The target was a ChrR-like cupin domain-containing protein: MFPYVALSKDKKWMPGPYSGVELMVLHKNEQTGGVTVLRKFAAGTTVPAHVHPQANETAFILSGEWEESGVVYSQGTCFFAPKGEQHGPHIALTEVISLTAFDGPLTVV

The starting design was a 93-residue minibinder: SGERVLVTERTIDEIIRDIARAVRRDGEVRIKAWTPEEDEVNMLLEFDPASGKYLLHWAIGNFPVVVVRADLDFLLQQAIRSLLEAGASVQIL

The two are predicted to dock like this:
């Protein structure tokens, strides 16, 4: 039996700190400050190149088409962004929903 | 100021200008926002002298989610203006 279960159907999309981005927090690790979120990007949303200095990022595309460095990725793609390594810019060519896990506090620089 | 401001009472440009003025004057400003569904977003916008940029702390209710470091104009336009355009009301604390 899993000690923690979150049902996304019982949660709501909340505004994120970027135009066209909404967040649904599924879990926060109080020990590390890490977060697991769903992210919804409206079609046409762009995210500038950035770094997560305090966390490794694992992201998985659940739906939509995501452009990274001129290459289009879709459902079933897993990305890993090591702590301190720049990634992006990103473009959501359609609405994109992704699952993203950070293993420390989420800071974007 | 400290009063909850509805977008229908003041323009988005006026609200953004007041936030910018407050953070430039005081080095920081706290902002509470409510979505049309009355969900709460709490923000701290502050100058980061180490980088020469600004930090936007973004919390859903009392739950801190993300900190974004960027130029002030980027944070005002991408985060705060977007929230206001989506119908949020705000209180500058």
């Amino acid at each position: 039996m899993f000690p923690y279960v979150a049902l996304s159907k019982d949660k709501k999309w909340m505004p994120g700190p970027y135009s066209g981005v909404e967040l649904m927090v599924l879990h926060k690790n109080e020990q590390t400050g890490g977060v697991t979120v769903l992210r919804k990007f409206a079609a046409g949303t762009t995210v500038p190149a950035h770094v997560h200095p305090q966390a490794n990022e694992t992201a998985f595309i659940l739906s939509g088409e995501w452009e990274e460095s001129g290459v289009v990725y879709s459902q079933g793609t897993c990305f890993f962004a090591p702590k301190g390594e720049q990634h992006g810019p990103h473009i959501a060519l359609t609405e994109v929903i992704s699952l993203t896990a950070f293993d420390g506090p989420l800071t974007v620089v | 100021s400290g009063e909850r401001v509805l977008v229908t009472e003041r323009t988005i440009d006026e609200i953004i200008r007041d936030i910018a003025r407050a953070v430039r004057r005081d080095g920081e400003v706290r902002i509470k926002a409510w979505t049309p569904e009355e969900d709460e977003v709490n923000m701290l916008l502050e100058f980061d002298p180490a980088s020469g940029k600004y930090l936007l702390h973004w919390a859903i209710g009392n739950f801190p989610v993300v900190v974004v470091r960027a130029d002030l104009d980027f944070l005002l336009q991408q985060a705060i203006r977007s929230l206001l355009e989506a119908g949020a009301s705000v209180q500058i604390l």

The site consisted mostly of target loops, one running from Lys12 to Gly20 and another from Leu106 to the C-terminal Val109, with strand residues such as Val25 and Lys28 alongside. Binder Trp58, on strand 3, lay against target Pro15, Gly16 and Pro17, and the binder's second helix met the same loop. Binder strand 4 made backbone hydrogen bonds with the target's C-terminal stretch, while binder Asp39 formed a salt bridge with target Lys12.

Every structure and outcome here was computed, and none comes from a measurement. Each candidate was made from, and compared with, the best design up to that point, called the parent sequence.

## Candidate 1: position 63

With p.Phe63Ile, predicted affinity rose. The phenylalanine on binder strand 4 had only grazed target Glu30, whereas isoleucine rested against target Lys28. Binder Ile60 also reached target Leu23, although binder Val68 lost target Val108. The smaller, branched side chain may have fitted better against the hydrocarbon part of the lysine. This candidate became the parent sequence.

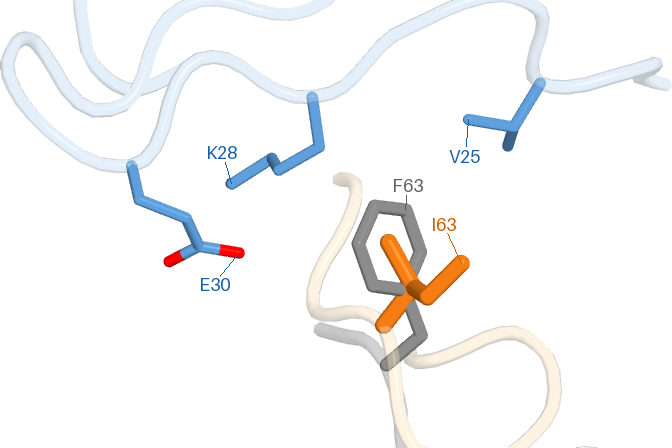
The p.Phe63Ile replacement, with the old side chain in gray, the new one in orange, and target Val25, Lys28 and Glu30 in blue. Dashes in these pictures mark polar contacts in a single prediction; a bond that most other predictions lack is treated as absent in the text.

## Candidate 2: helix 2

The combination p.Gln77Asp/p.Ala79Gly/p.Ile80Met was predicted to be beneficial. Binder positions 77 and 80 had no persistent target contact before or after. Binder Ala79 had leaned on target Pro17, and glycine made a backbone-to-backbone hydrogen bond with it instead. Nearby, binder Gln78 gained contact with target Tyr18, and the hydrogen bonds around target Ser19 rearranged.

Removing the methyl group plausibly let the helix approach the loop, but no candidate isolated that change. All three replacements were carried forward.

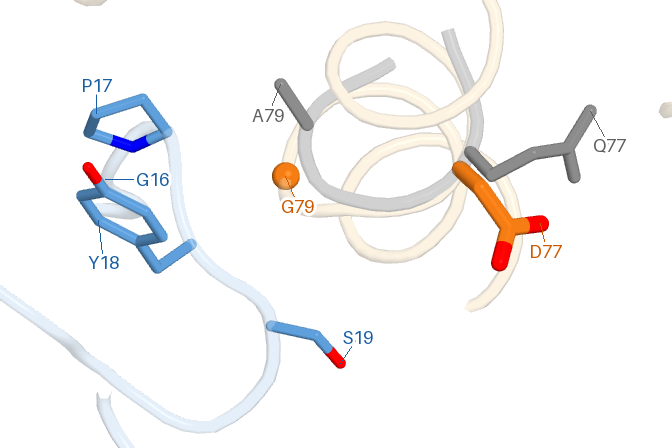
The p.Ala79Gly and p.Gln77Asp replacements with target Gly16, Pro17, Tyr18 and Ser19.

## Candidate 3: positions 39, 60 and 69

Predicted binding was greatly reduced by p.Asp39Phe/p.Ile60Tyr/p.Arg69Ser. Binder Phe39 still touched target Lys12 and Met14 but could not form the salt bridge. Binder Tyr60 left target Leu23 and hydrogen bonded to the backbone of target Pro15 and Gly16. Binder Ser69 lost both the backbone bond to target Val108 and the contact with Val109. The new bonds evidently did not offset the losses, though the blame could not be assigned to one replacement. The parent sequence was kept.

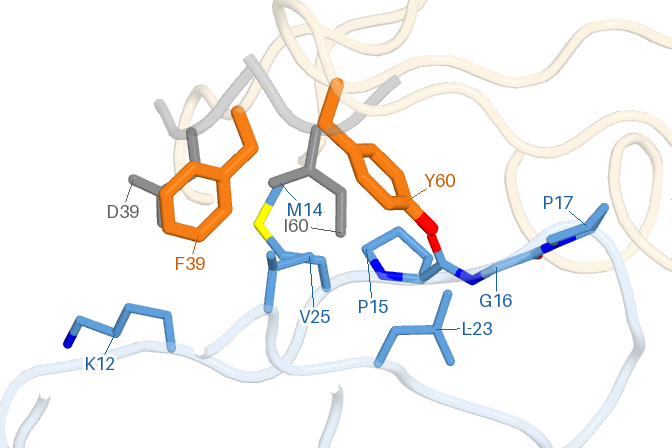
The p.Ile60Tyr and p.Asp39Phe replacements among target residues including Lys12, Met14, Pro15 and Leu23.

## Candidate 4: position 58

The p.Trp58Leu candidate was expected to be a much weaker binder. Tryptophan had spanned target Pro15, Gly16 and Pro17 and hydrogen bonded to the Pro15 backbone; leucine reached only Gly16. Proline rings and a glycine backbone offer a good surface for a flat aromatic ring, and leucine probably failed because it lacks both that broad face and the indole NH donor. It was not retained.

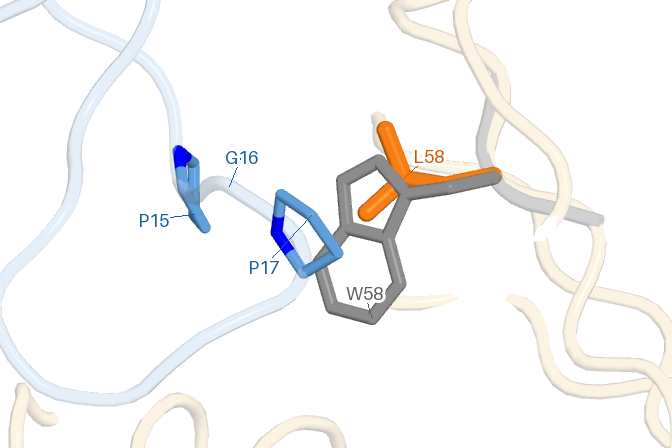
The p.Trp58Leu replacement beside target Pro15, Gly16 and Pro17.

## Candidate 5: position 66

Introducing p.Val66Pro was predicted to be severely damaging. Binder Val66 had bridged target Pro17 and Leu106, while proline touched target Phe102 and Leu106 in a shifted binding orientation. Backbone hydrogen bonds from binder Pro64 to target Lys28 and from binder Val67 to target Leu106 disappeared. Proline has no amide hydrogen and restricts the backbone, so it likely distorted strand 4. Valine stayed.

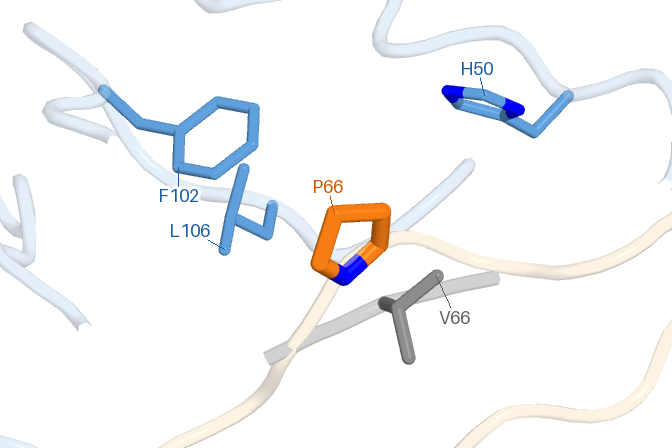
The p.Val66Pro replacement with target His50, Phe102 and Leu106, the old binder superimposed on the new pose.

## Candidate 6: position 40

The p.Glu40Ile replacement was predicted to be neutral. Both side chains merely brushed target Met14, so this strand 2 position seemed too peripheral for added hydrophobicity to pay off. The parent sequence remained as it was.

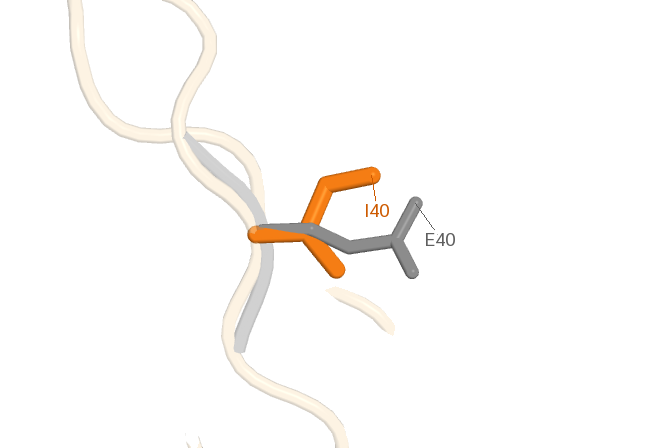
The p.Glu40Ile replacement, with no target residue near enough to draw.

## Candidate 7: positions 39, 58 and 79

Predicted affinity fell steeply with p.Asp39Leu/p.Trp58Thr/p.Gly79Trp. The binder could not be placed reliably on the target, so no new contacts could be read. The changes removed the charge facing target Lys12 and the ring covering target Pro15 to Pro17, and put a bulky residue where glycine had met the loop. Any of these could have contributed, and none was kept.

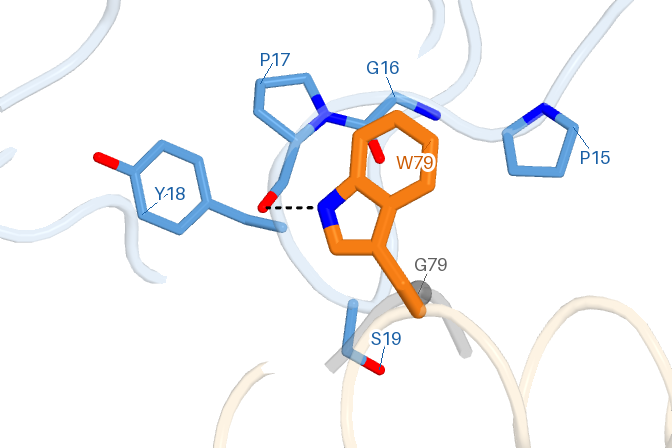
The p.Gly79Trp replacement with the target stretch from Pro15 to Ser19.

## Candidate 8: position 58

On its own, p.Trp58Met was predicted to be strongly deleterious. Methionine reached target Gly16 and Pro17 but lost the contact and hydrogen bond with Pro15. The backbone bond between binder Gly79 and target Pro17 went too. A long, flexible hydrophobic chain apparently could not stand in for the indole, and the candidate was dropped.

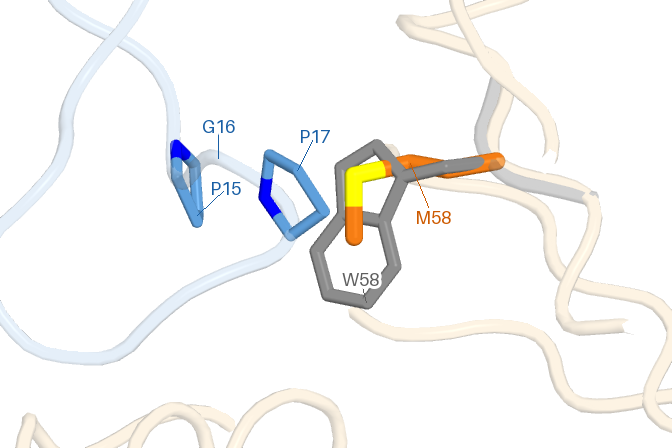
The p.Trp58Met replacement next to target Pro15, Gly16 and Pro17.

## Candidate 9: position 58

With p.Trp58Lys, the design was expected to be a far weaker binder. No dependable binding orientation emerged. Lysine presumably gave up the ring's fit against target Pro15 to Pro17 while bringing a charge to a largely nonpolar patch. The parent sequence kept its tryptophan.

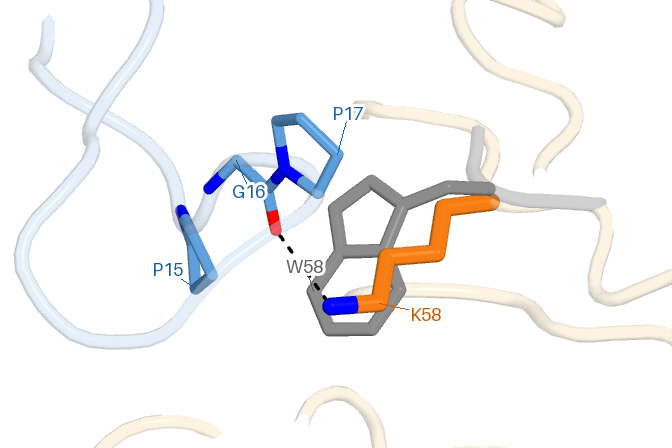
The p.Trp58Lys replacement shown with target Pro15, Gly16 and Pro17.

## Candidate 10: position 66

Predicted binding was reduced by p.Val66Glu. Glutamate kept contact with target Pro17 and formed a salt bridge with target Arg39, but lost target Leu106. The binder shifted and, as with proline here, shed backbone hydrogen bonds to target Lys28 and Leu106. The new charge pair seemed a poor trade for the original seating of strand 4, and it was not carried forward.

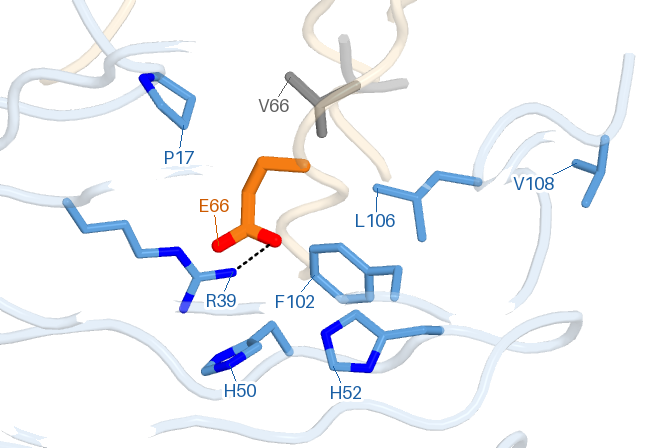
The p.Val66Glu replacement among target residues including Pro17, Arg39 and Leu106.

## Candidate 11: position 37

After p.Glu37Thr, predicted binding was essentially unchanged. This binder loop residue only skimmed target Lys12 in either form, suggesting that its negative charge added little. The parent sequence stood.

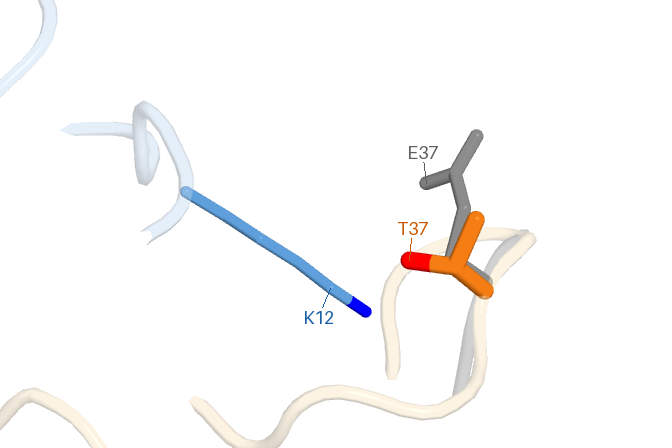
The p.Glu37Thr replacement near target Lys12.

## Candidate 12: position 69

The p.Arg69Gln replacement was predicted to be tolerated. Glutamine preserved both the backbone hydrogen bond with target Val108 and the contact with target Val109. Arginine's charge therefore looked dispensable as long as those interactions survived. With no clear gain, the replacement was not adopted.

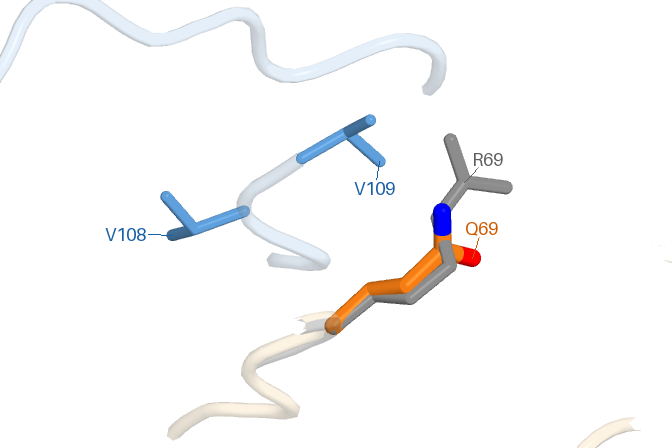
The p.Arg69Gln replacement alongside target Val108 and Val109.

## Candidate 13: positions 39, 63 and 69

Together, p.Asp39Ala/p.Ile63Leu/p.Arg69Leu were predicted to be neutral. Binder Ala39 kept target Met14 but lost Lys12 and the salt bridge. Binder Leu63 touched target Val25 as well as Lys28, and binder Leu69 retained the arginine's interactions.

The salt bridge thus appeared nonessential, although a gain elsewhere could have masked its loss. That made the missing charge an unlikely sole explanation for candidate 3. The parent sequence did not change.

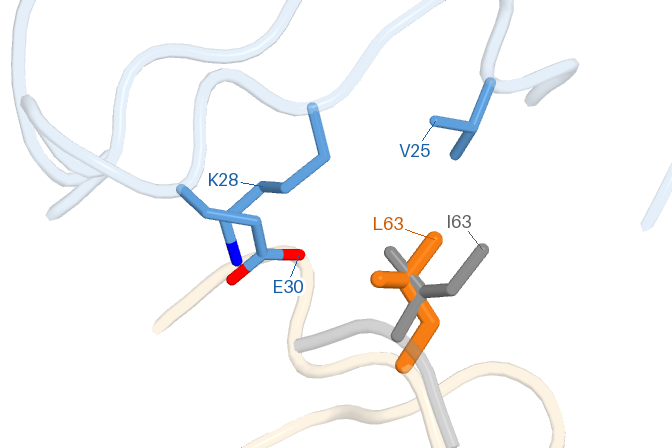
The p.Ile63Leu replacement with target Val25, Lys28 and Glu30.

## Candidate 14: positions 56, 58 and 66

The set p.Leu56His/p.Trp58Glu/p.Val66Ile was predicted to be highly damaging. Binder His56 made fuller contact with target Pro17, but binder Glu58 lost target Pro15, and binder Ile66 lost target Leu106. The binder moved, and its Val67 no longer hydrogen bonded to target Leu106 or Val108. Given the single replacements at position 58, losing tryptophan was the likeliest cause, which left the other two changes unresolved. All were set aside.

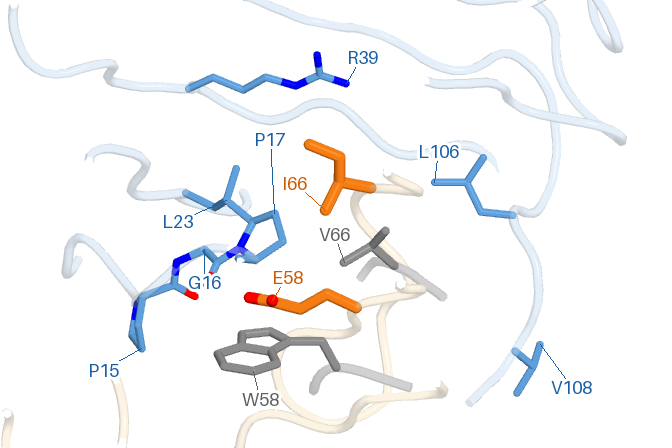
The p.Trp58Glu and p.Val66Ile replacements with target residues including Pro15, Pro17, Leu106 and Val108.

## Candidate 15: position 67

Predicted affinity held about level with p.Val67Thr. This binder residue engaged target Leu106 and Val108 through backbone hydrogen bonds, which threonine retained. Both side chains are beta-branched and suit a strand, which probably mattered more than their polarity. Valine remained in the parent sequence.

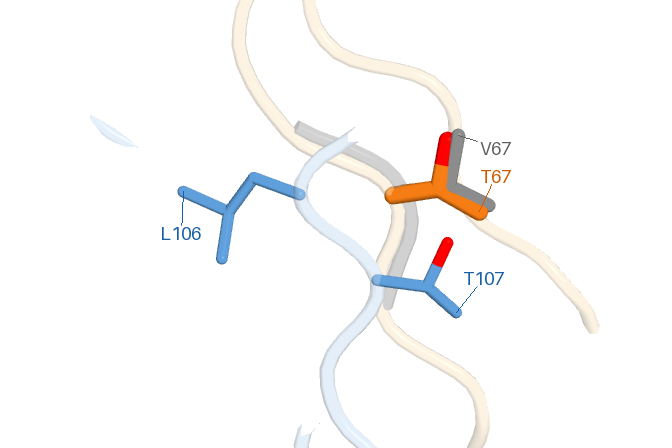
The p.Val67Thr replacement beside target Leu106 and Thr107.

## Candidate 16: position 58

For p.Trp58Gly, predicted binding was sharply reduced. The modelled complex was too uncertain for its contacts to be described. Glycine left no side chain to cover target Pro15 to Pro17 and may also have loosened binder strand 3. It was discarded.

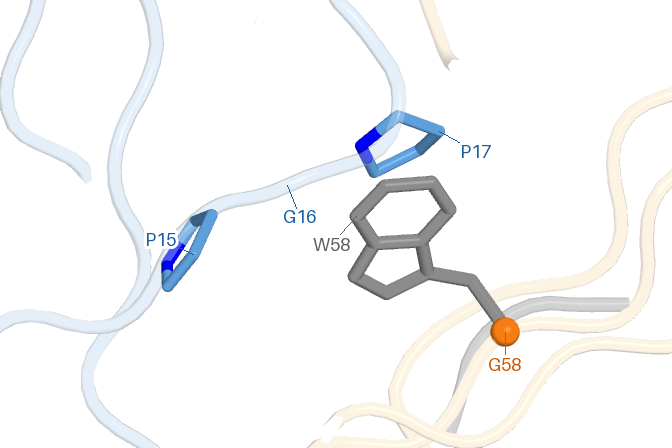
The p.Trp58Gly variant superimposed on the earlier design's pose, with target Pro15, Gly16 and Pro17.

## Candidate 17: position 22

The p.Ala22Lys candidate was expected to bind about as well as the parent sequence. Neither residue at this helix 1 position made lasting contact with the target, consistent with the lack of effect. Alanine was kept.

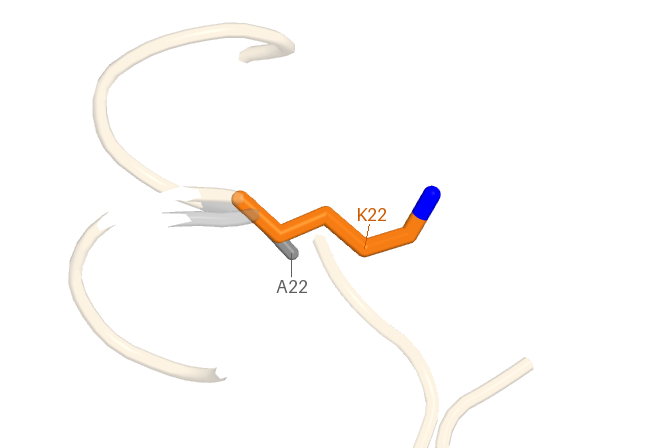
The p.Ala22Lys replacement, with no target residue within drawing range.

## Candidate 18: positions 60, 77 and 83

The combination p.Ile60Val/p.Asp77Gln/p.Leu83Phe was predicted to be deleterious. Binder Val60 kept target Met14 but exchanged Leu23 for Val25, and binder Phe83 touched target Pro15 as leucine had. Binder position 77, returned to glutamine, still had no stable target contact, while its neighbour Gln78 lost target Tyr18. A poorer hydrophobic fit was possible, but the contacts did not single out a cause. The parent sequence was retained.

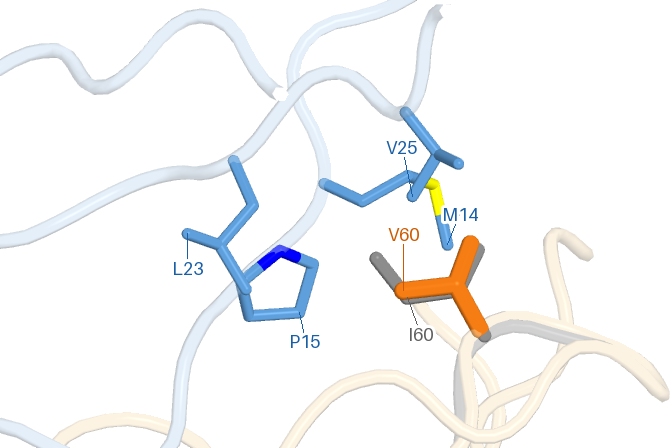
The p.Ile60Val replacement with target Met14, Pro15, Leu23 and Val25.

## Candidate 19: position 14

The binder replacement p.Glu14Arg was predicted to be advantageous. Neither side chain on helix 1 consistently touched the target. Elsewhere, binder Thr35 moved from target Pro15 to Met14, binder Ile60 added target Val25, and binder Gln78 regained a backbone-to-backbone bond with target Ser19 while losing Tyr18. These shifts did not clearly explain the gain, so the charge reversal presumably acted indirectly. It was carried forward.

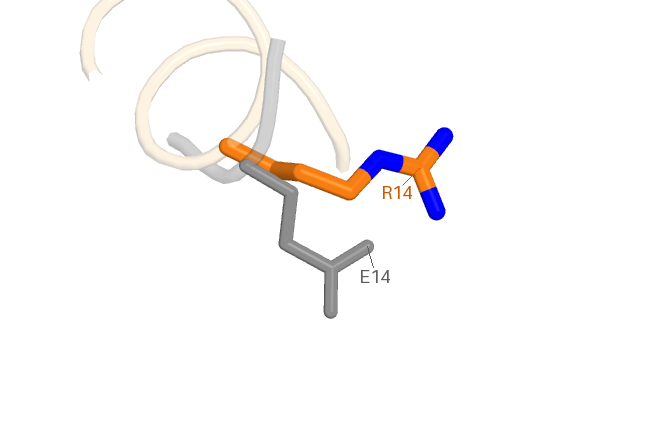
The p.Glu14Arg replacement, with no target residue close enough to appear.

## The resulting design

The best design overall was candidate 19, carrying p.Glu14Arg/p.Phe63Ile/p.Gln77Asp/p.Ala79Gly/p.Ile80Met relative to the start. It was expected to be a far stronger binder than the starting design, and its interface was modelled with confidence.

Its sequence was: SGERVLVTERTIDRIIRDIARAVRRDGEVRIKAWTPEEDEVNMLLEFDPASGKYLLHWAIGNIPVVVVRADLDFLLDQGMRSLLEAGASVQIL

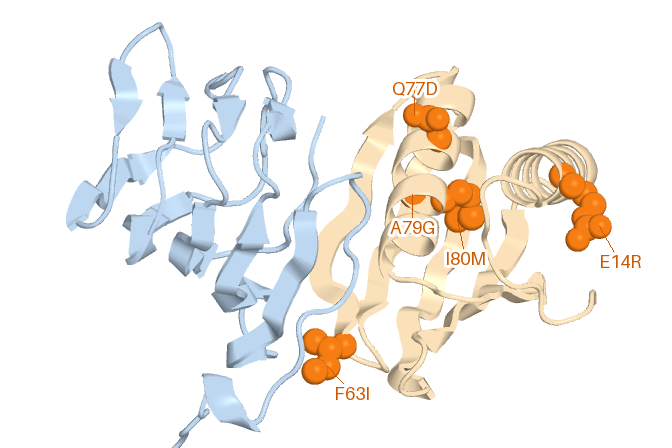
The whole final complex, with the target in pale blue, the binder in pale orange, and side chains that differ from the start as orange spheres.

Above all, the predictions favored tryptophan at binder position 58, covering target Pro15, Gly16 and Pro17 and hydrogen bonding to the loop backbone. Every candidate without it fared far worse. They also favored an undisturbed strand 4, with the small hydrophobic Val66 between target Pro17 and Leu106, and the backbones of binder residues 67 and 69 bonded to the target's C-terminal stretch. Side chains at those two positions were freer: valine or threonine served at 67, and arginine, glutamine or, in combination, leucine at 69.

Around that core, the predictions favored an aliphatic residue over phenylalanine at binder position 63, facing target Lys28. Binder Ile60 against target Met14, Leu23 and Val25, and binder Gly79 against target Pro17, belonged to the preferred arrangement, though both were varied only in combinations. Arginine at binder position 14 helped for no evident structural reason, while the salt bridge to target Lys12 appeared optional.

The changes to avoid, by these predictions, were aliphatic, charged or glycine replacements of Trp58, proline or glutamate at binder position 66, and new polar contacts gained at the expense of the backbone hydrogen bonds along strand 4.